Side-chain edits in a minibinder against a Streptomyces DUF7878 domain-containing protein

Target sequence: MRWNYMNFSVADLRGDTLADYLVNVEADFEIVEAGNEVYAEPAFPVAELARELSRWISVSEREPTDFCFASLSFEDPGAVRILRGAEGWLVGSALTPGELSSPQQWQELTEGIIEFIGHVRRDLEQVGIDTAFVLGDG

Starting binder, 84 residues: RRRRRRRRRSRFREFFKFVLSLFAGEGEDRYSEEELELIEEYRPIFQPSLNNPNATQEELREALLELYDVLGDIFEKYLEKQEQ

The site took in the target's helical stretch from Leu18 to Asn24, the loop before it, the Ala70 to Glu75 loop, and a helix bearing Glu48, Arg51 and Glu52. The binder met it with three helices and adjoining loops. All structures and outcomes here came from computation, not bench measurements. Each mutant was built on and compared with the best design so far, called the reference.

The first mutant changed binder Leu20 to Glu. The helix 1 leucine had packed on target Ala19, Asp20 and Val23. Predicted binding came out far weaker than for the reference. Glu20 hydrogen-bonded to target Asn24 but sat near target Asp20, probably trading nonpolar packing for charge repulsion.

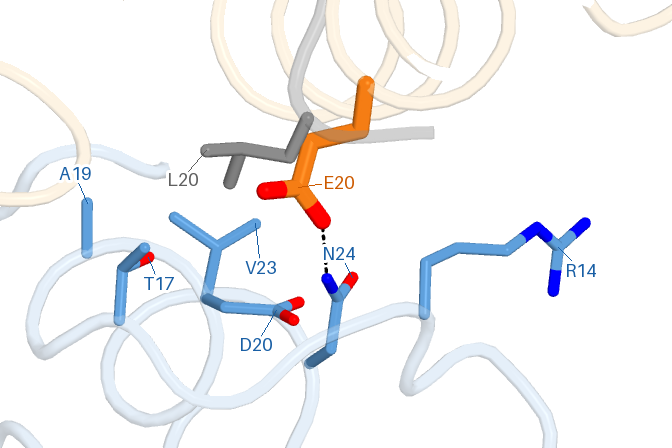
Leu20 to Glu near target Ala19, Asp20, Val23 and Asn24, with the old side chain gray, the new one orange and target residues blue. Here and below, any dashes link polar atoms that lie close in one sampled model; the text counts only contacts that most of the models share.

Binder Phe16 to Met was paired with Ala24 to Leu. In helix 1, Phe16 had lain against target Val23 and Leu72, and Ala24 against target Arg14. The computed effect on binding was strongly negative. Leu24 added target Gly15, but Met16 only grazed target Leu72. Losing the ring's packing was a plausible cause, though neither edit was isolated.

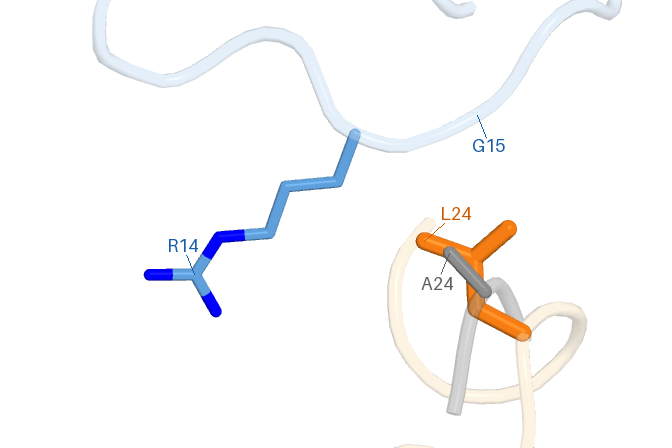
Ala24 to Leu beside target Arg14 and Gly15.

Binder Phe16 to Tyr added a hydroxyl to that same ring over target Val23 and Leu72. This raised predicted affinity, and the mutant became the reference. Tyr16 kept both contacts, while binder Arg8 and Ser10 gained backbone hydrogen bonds to target Glu75 and Ser73, and binder Phe12 left Glu75. The benefit may have been indirect, since the hydroxyl showed no new partner.

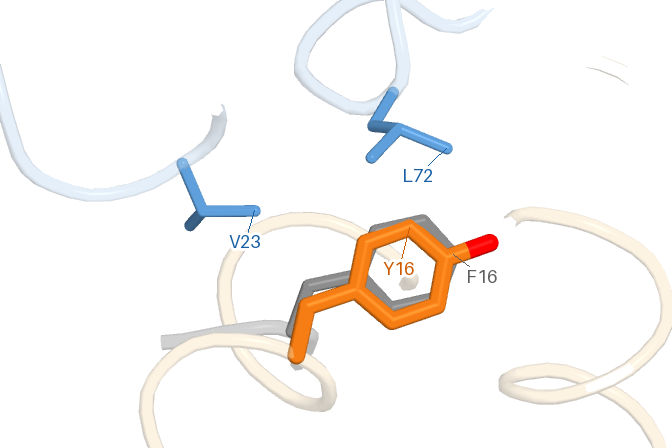
Phe16 to Tyr with target Val23 and Leu72.

Binder Arg11 to His came with Leu20 to Ile. The loop arginine had brushed target Glu75, and the leucine had covered target Ala19, Asp20 and Val23. The pair was expected to weaken binding greatly. His11 had no lasting contact, and Ile20 lost target Ala19. Isoleucine's branch near the backbone may have fitted poorly, but either edit could have been responsible.

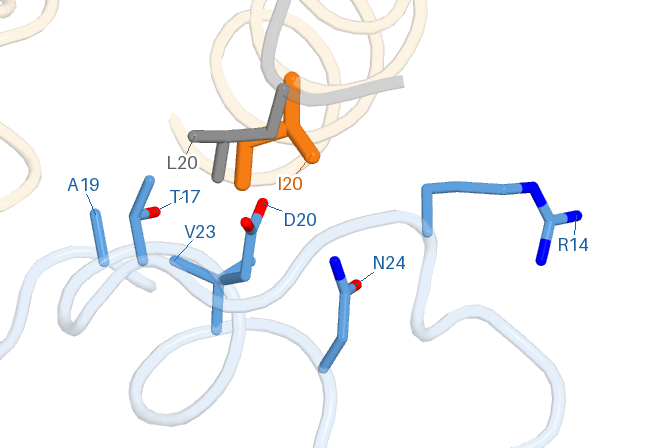
Leu20 to Ile near target Ala19, Asp20 and Val23.

Binder Leu64 to Met altered a helix 3 residue resting on target Leu72. With this edit, modelled affinity fell sharply. Met64 found no stable contact, and binder Arg8, Arg9 and Ser10 each lost a hydrogen bond to the target's backbone. The more flexible methionine probably held Leu72 less well.

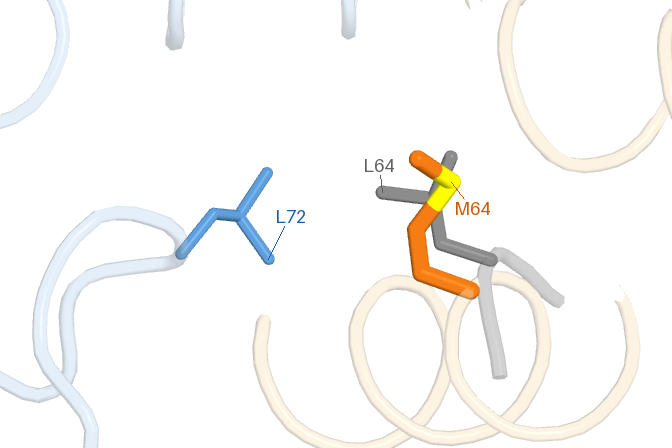
Leu64 to Met with target Leu72.

Binder Glu26 to Ala was combined with Gln57 to Asn. The loop glutamate had formed a salt bridge with target Arg14, and the helix 3 glutamine had touched target Glu48 and Glu52, hydrogen-bonding to the former. This variant showed essentially unchanged predicted binding and was not kept. Ala26 lost contact, while Asn57 kept target Glu48 and bonded to the backbone of target Ala70. The salt bridge looked dispensable, unless the edits offset each other.

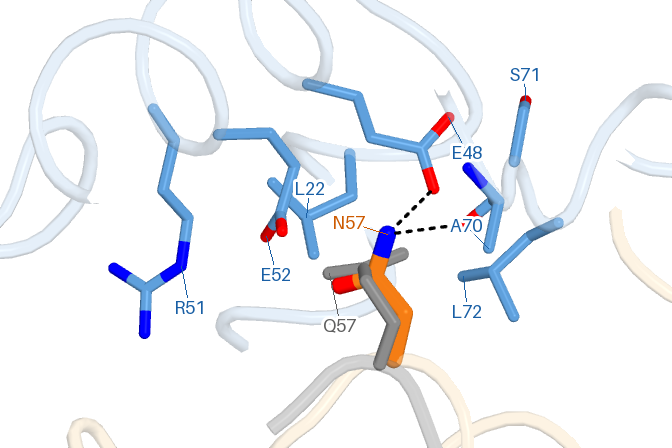
Gln57 to Asn near target Glu48, Glu52 and Ala70.

Binder Leu20 to Lys and Leu60 to Asn replaced two leucines, one on target Ala19, Asp20 and Val23, the other in helix 3 on target Leu72. Computed binding came out weaker than for the reference. Lys20 formed a salt bridge with target Asp20, Asn60 touched target Ala19 and Leu72, and the binder shifted position. The charge pair apparently could not make up for two lost hydrophobic side chains.

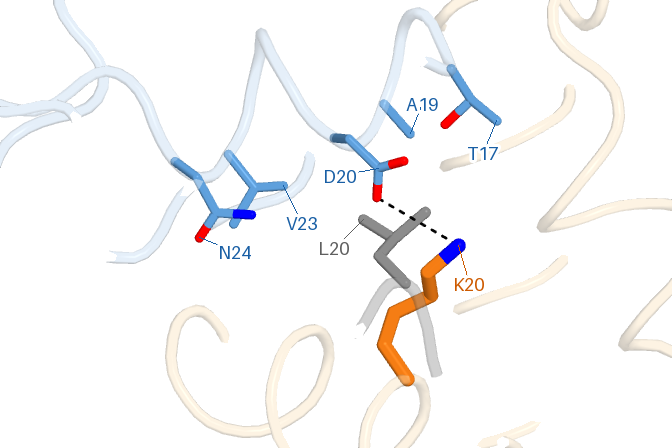
Leu20 to Lys near target Ala19, Asp20 and Val23.

Binder Leu20 to Asn went in with Gln57 to Lys, at the positions facing target Ala19, Asp20 and Val23, and target Glu48 and Glu52, respectively. The modelled result was strongly negative for binding. Lys57 made salt bridges with both glutamates, Asn20 only hydrogen-bonded to target Asp20, and the binder again moved. Lost leucine packing may have outweighed the bridges, so lysine's own effect remained unknown.

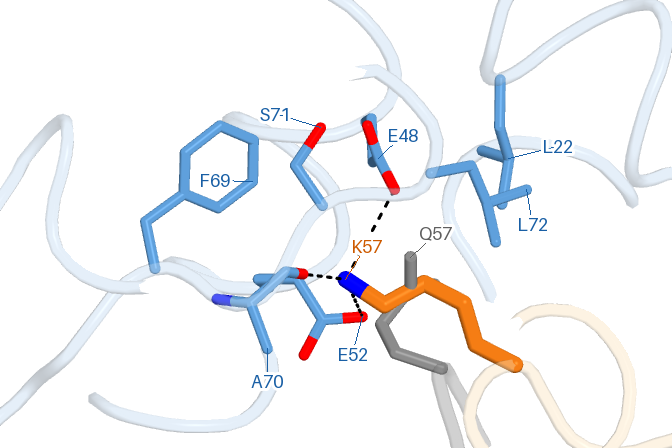
Gln57 to Lys near target Glu48, Glu52, Ala70 and Leu72.

Binder Asn54 to Asp accompanied Gln57 to Ile. The loop asparagine had skimmed target Arg51 and Arg55, and the glutamine had met target Glu48 and Glu52. Together the edits raised predicted affinity, and both joined Tyr16 in the reference. Ile57 gave up the hydrogen bond but packed on both glutamates plus target Ala70, Ser71 and Leu72. Asp54 still only skimmed the arginines. Broader packing, favorable charge or both could have helped.

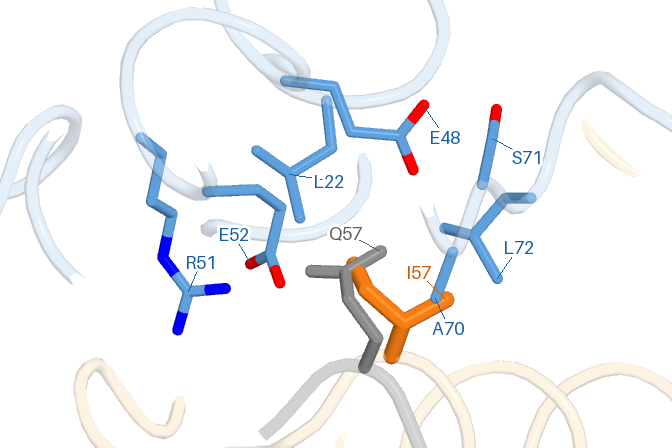
Gln57 to Ile among target Glu48, Glu52, Ala70, Ser71 and Leu72.

Binder Glu28 to Leu and Ser32 to Thr changed loop residues with no consistent target contact. They were expected to leave binding about as it was, and the reference stayed. Neither new side chain engaged the target, which probably explained the flat result.

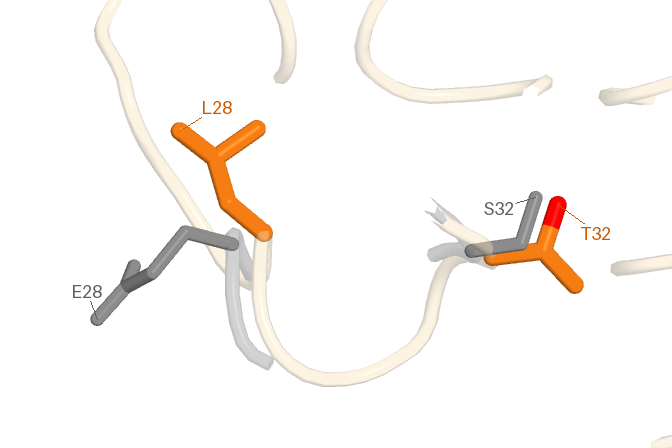
Glu28 to Leu and Ser32 to Thr, with no target residue close enough to draw.

Binder Phe12 to Gln replaced a helix 1 ring that had no persistent target contact in the reference. With glutamine there, predicted affinity fell. Gln12 hydrogen-bonded to the backbone of target Leu72 and Phe74, but binder Arg8 and Ser10 lost their backbone bonds to target Glu75 and Ser73. The ring may have helped position the binder's N-terminal loop.

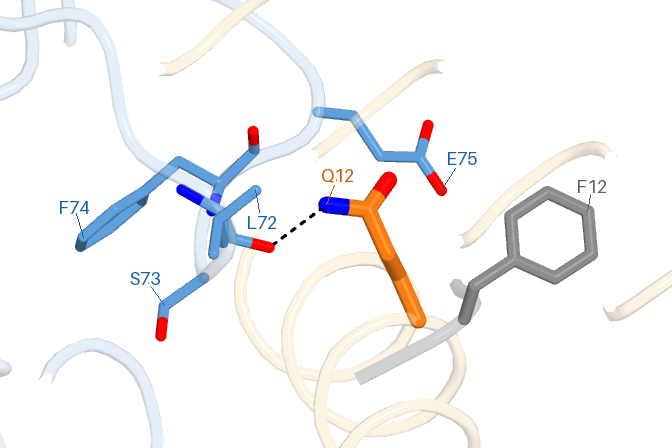
Phe12 to Gln beside target Leu72, Ser73, Phe74 and Glu75.

Binder Arg13 to His changed a helix 1 residue that had formed a salt bridge with target Glu26 and packed on target Ser73. The variant showed about the same computed binding and was not adopted. His13 lost the bridge but both packed on and hydrogen-bonded to Ser73, perhaps an even exchange.

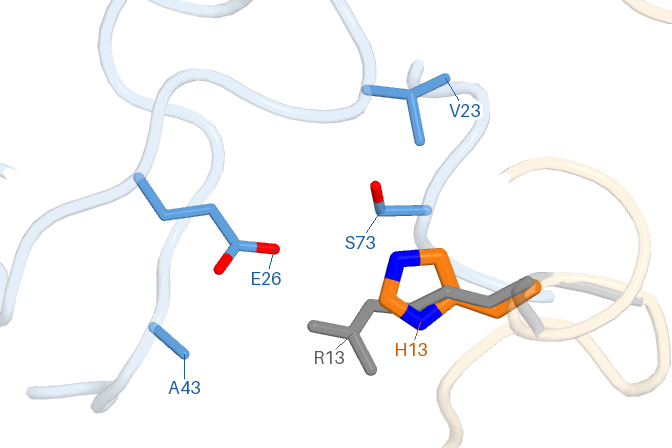
Arg13 to His near target Glu26 and Ser73.

Binder Phe12 to Gln returned with Tyr68 to Arg in helix 3. Neither old residue had steadily touched the target. Predicted binding came out weaker than for the reference. Arg68 made no firm contact, Gln12 only brushed target Leu72, Phe74 and Glu75, and binder Arg8 again lost its bond to Glu75. The glutamine alone could have accounted for this.

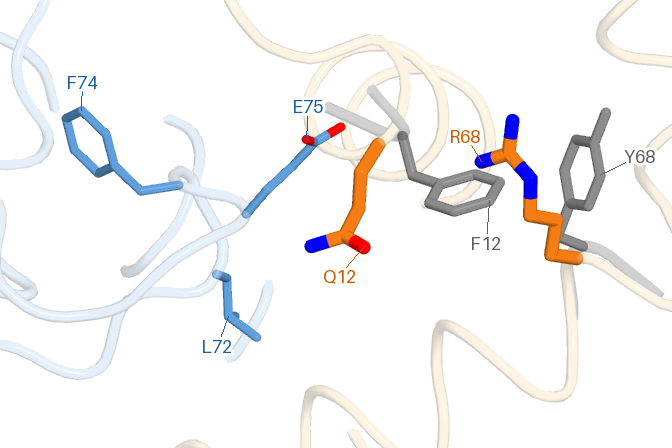
Phe12 to Gln and Tyr68 to Arg, with target Leu72, Phe74 and Glu75.

Binder Phe12 to Gln was also paired with Arg43 to Lys in helix 2, another position without regular target contact. The computed outcome was negative for binding. Lys43 stayed clear of the target, and Gln12 bonded to the backbone of target Leu72. Binder Arg8 and Ser10 lost their backbone bonds, again suggesting a supporting role for Phe12.

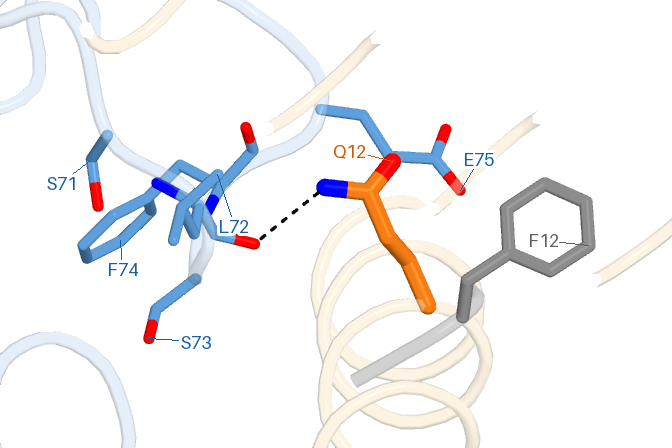
Phe12 to Gln near target Leu72, Ser73, Phe74 and Glu75.

Binder Leu20 to Val shortened the side chain covering target Ala19, Asp20 and Val23. This lowered modelled affinity by a wide margin. Val20 made only glancing contact with target Asp20 and Asn24. Being hydrophobic was apparently not enough without leucine's reach and shape.

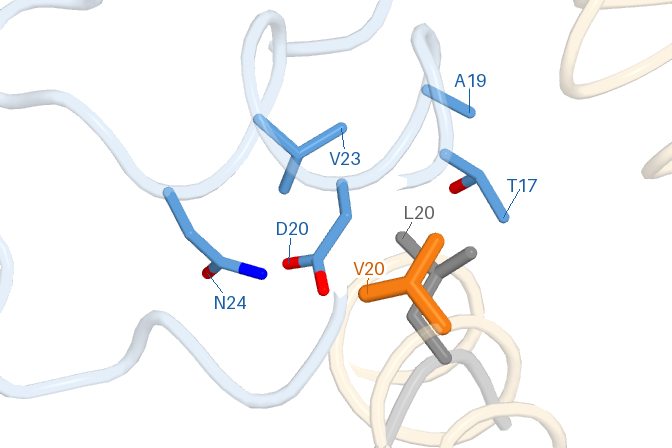
Leu20 to Val near target Ala19, Asp20, Val23 and Asn24.

Binder Asn51 to Val edited a helix 2 residue packed on target Thr17. It was expected to weaken binding substantially. Val51 still touched Thr17, so its own contacts did not explain the drop. However, binder Gln47 left Thr17, and binder Ala55 lost a backbone hydrogen bond to target Arg51. Valine's branching may have distorted the end of the helix.

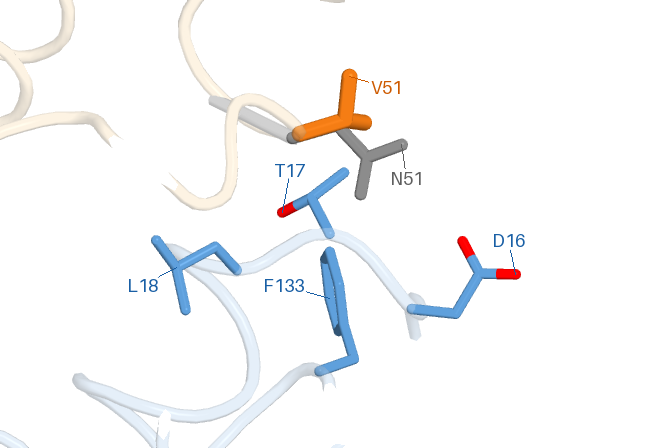
Asn51 to Val near target Thr17 and Leu18.

Binder Leu20 to Ser put a small polar residue where leucine had met target Ala19, Asp20 and Val23. With serine, predicted affinity fell steeply. Ser20 hydrogen-bonded to target Asp20 but lost the packing, which appeared to be what this position needed.

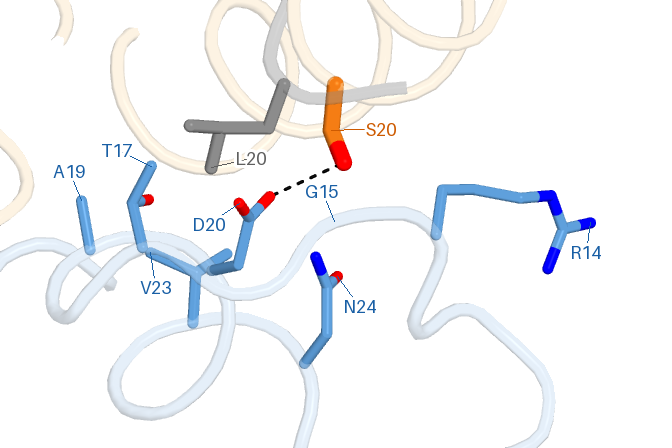
Leu20 to Ser near target Ala19, Asp20 and Val23.

The best design overall carried Phe16 to Tyr, Asn54 to Asp and Gln57 to Ile. Its interface was modelled with confidence, and its predicted binding was far better than the starting binder's.

Final binder: RRRRRRRRRSRFREFYKFVLSLFAGEGEDRYSEEELELIEEYRPIFQPSLNNPDATIEELREALLELYDVLGDIFEKYLEKQEQ

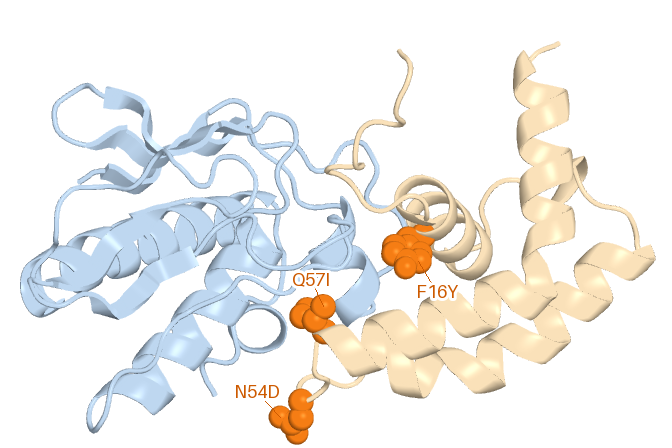
The final complex, with the target pale blue, the binder pale orange and the side chains that differ from the start as orange spheres.

For this target, the predictions favored close nonpolar packing on its Ala19, Val23 and Leu72. On the binder, that meant leucine at 20, where every replacement tried fared worse alone or paired, and an aromatic ring at 16, preferably tyrosine. Leucine beat methionine at 64, and Leu60 also packed on target Leu72, though it was never changed alone. Binder Ile57 and Asp54 were favored as a pair.

The predictions also favored keeping binder Asn51 against target Thr17, and Phe12 near the N-terminal loop whose backbone bonded to target Ser73 and Glu75. Binder positions 13, 26, 28 and 32 tolerated the substitutions tried. The edits to avoid were shorter, polar or charged residues at binder position 20, valine at 51 and glutamine at 12, even when they offered a new hydrogen bond or salt bridge.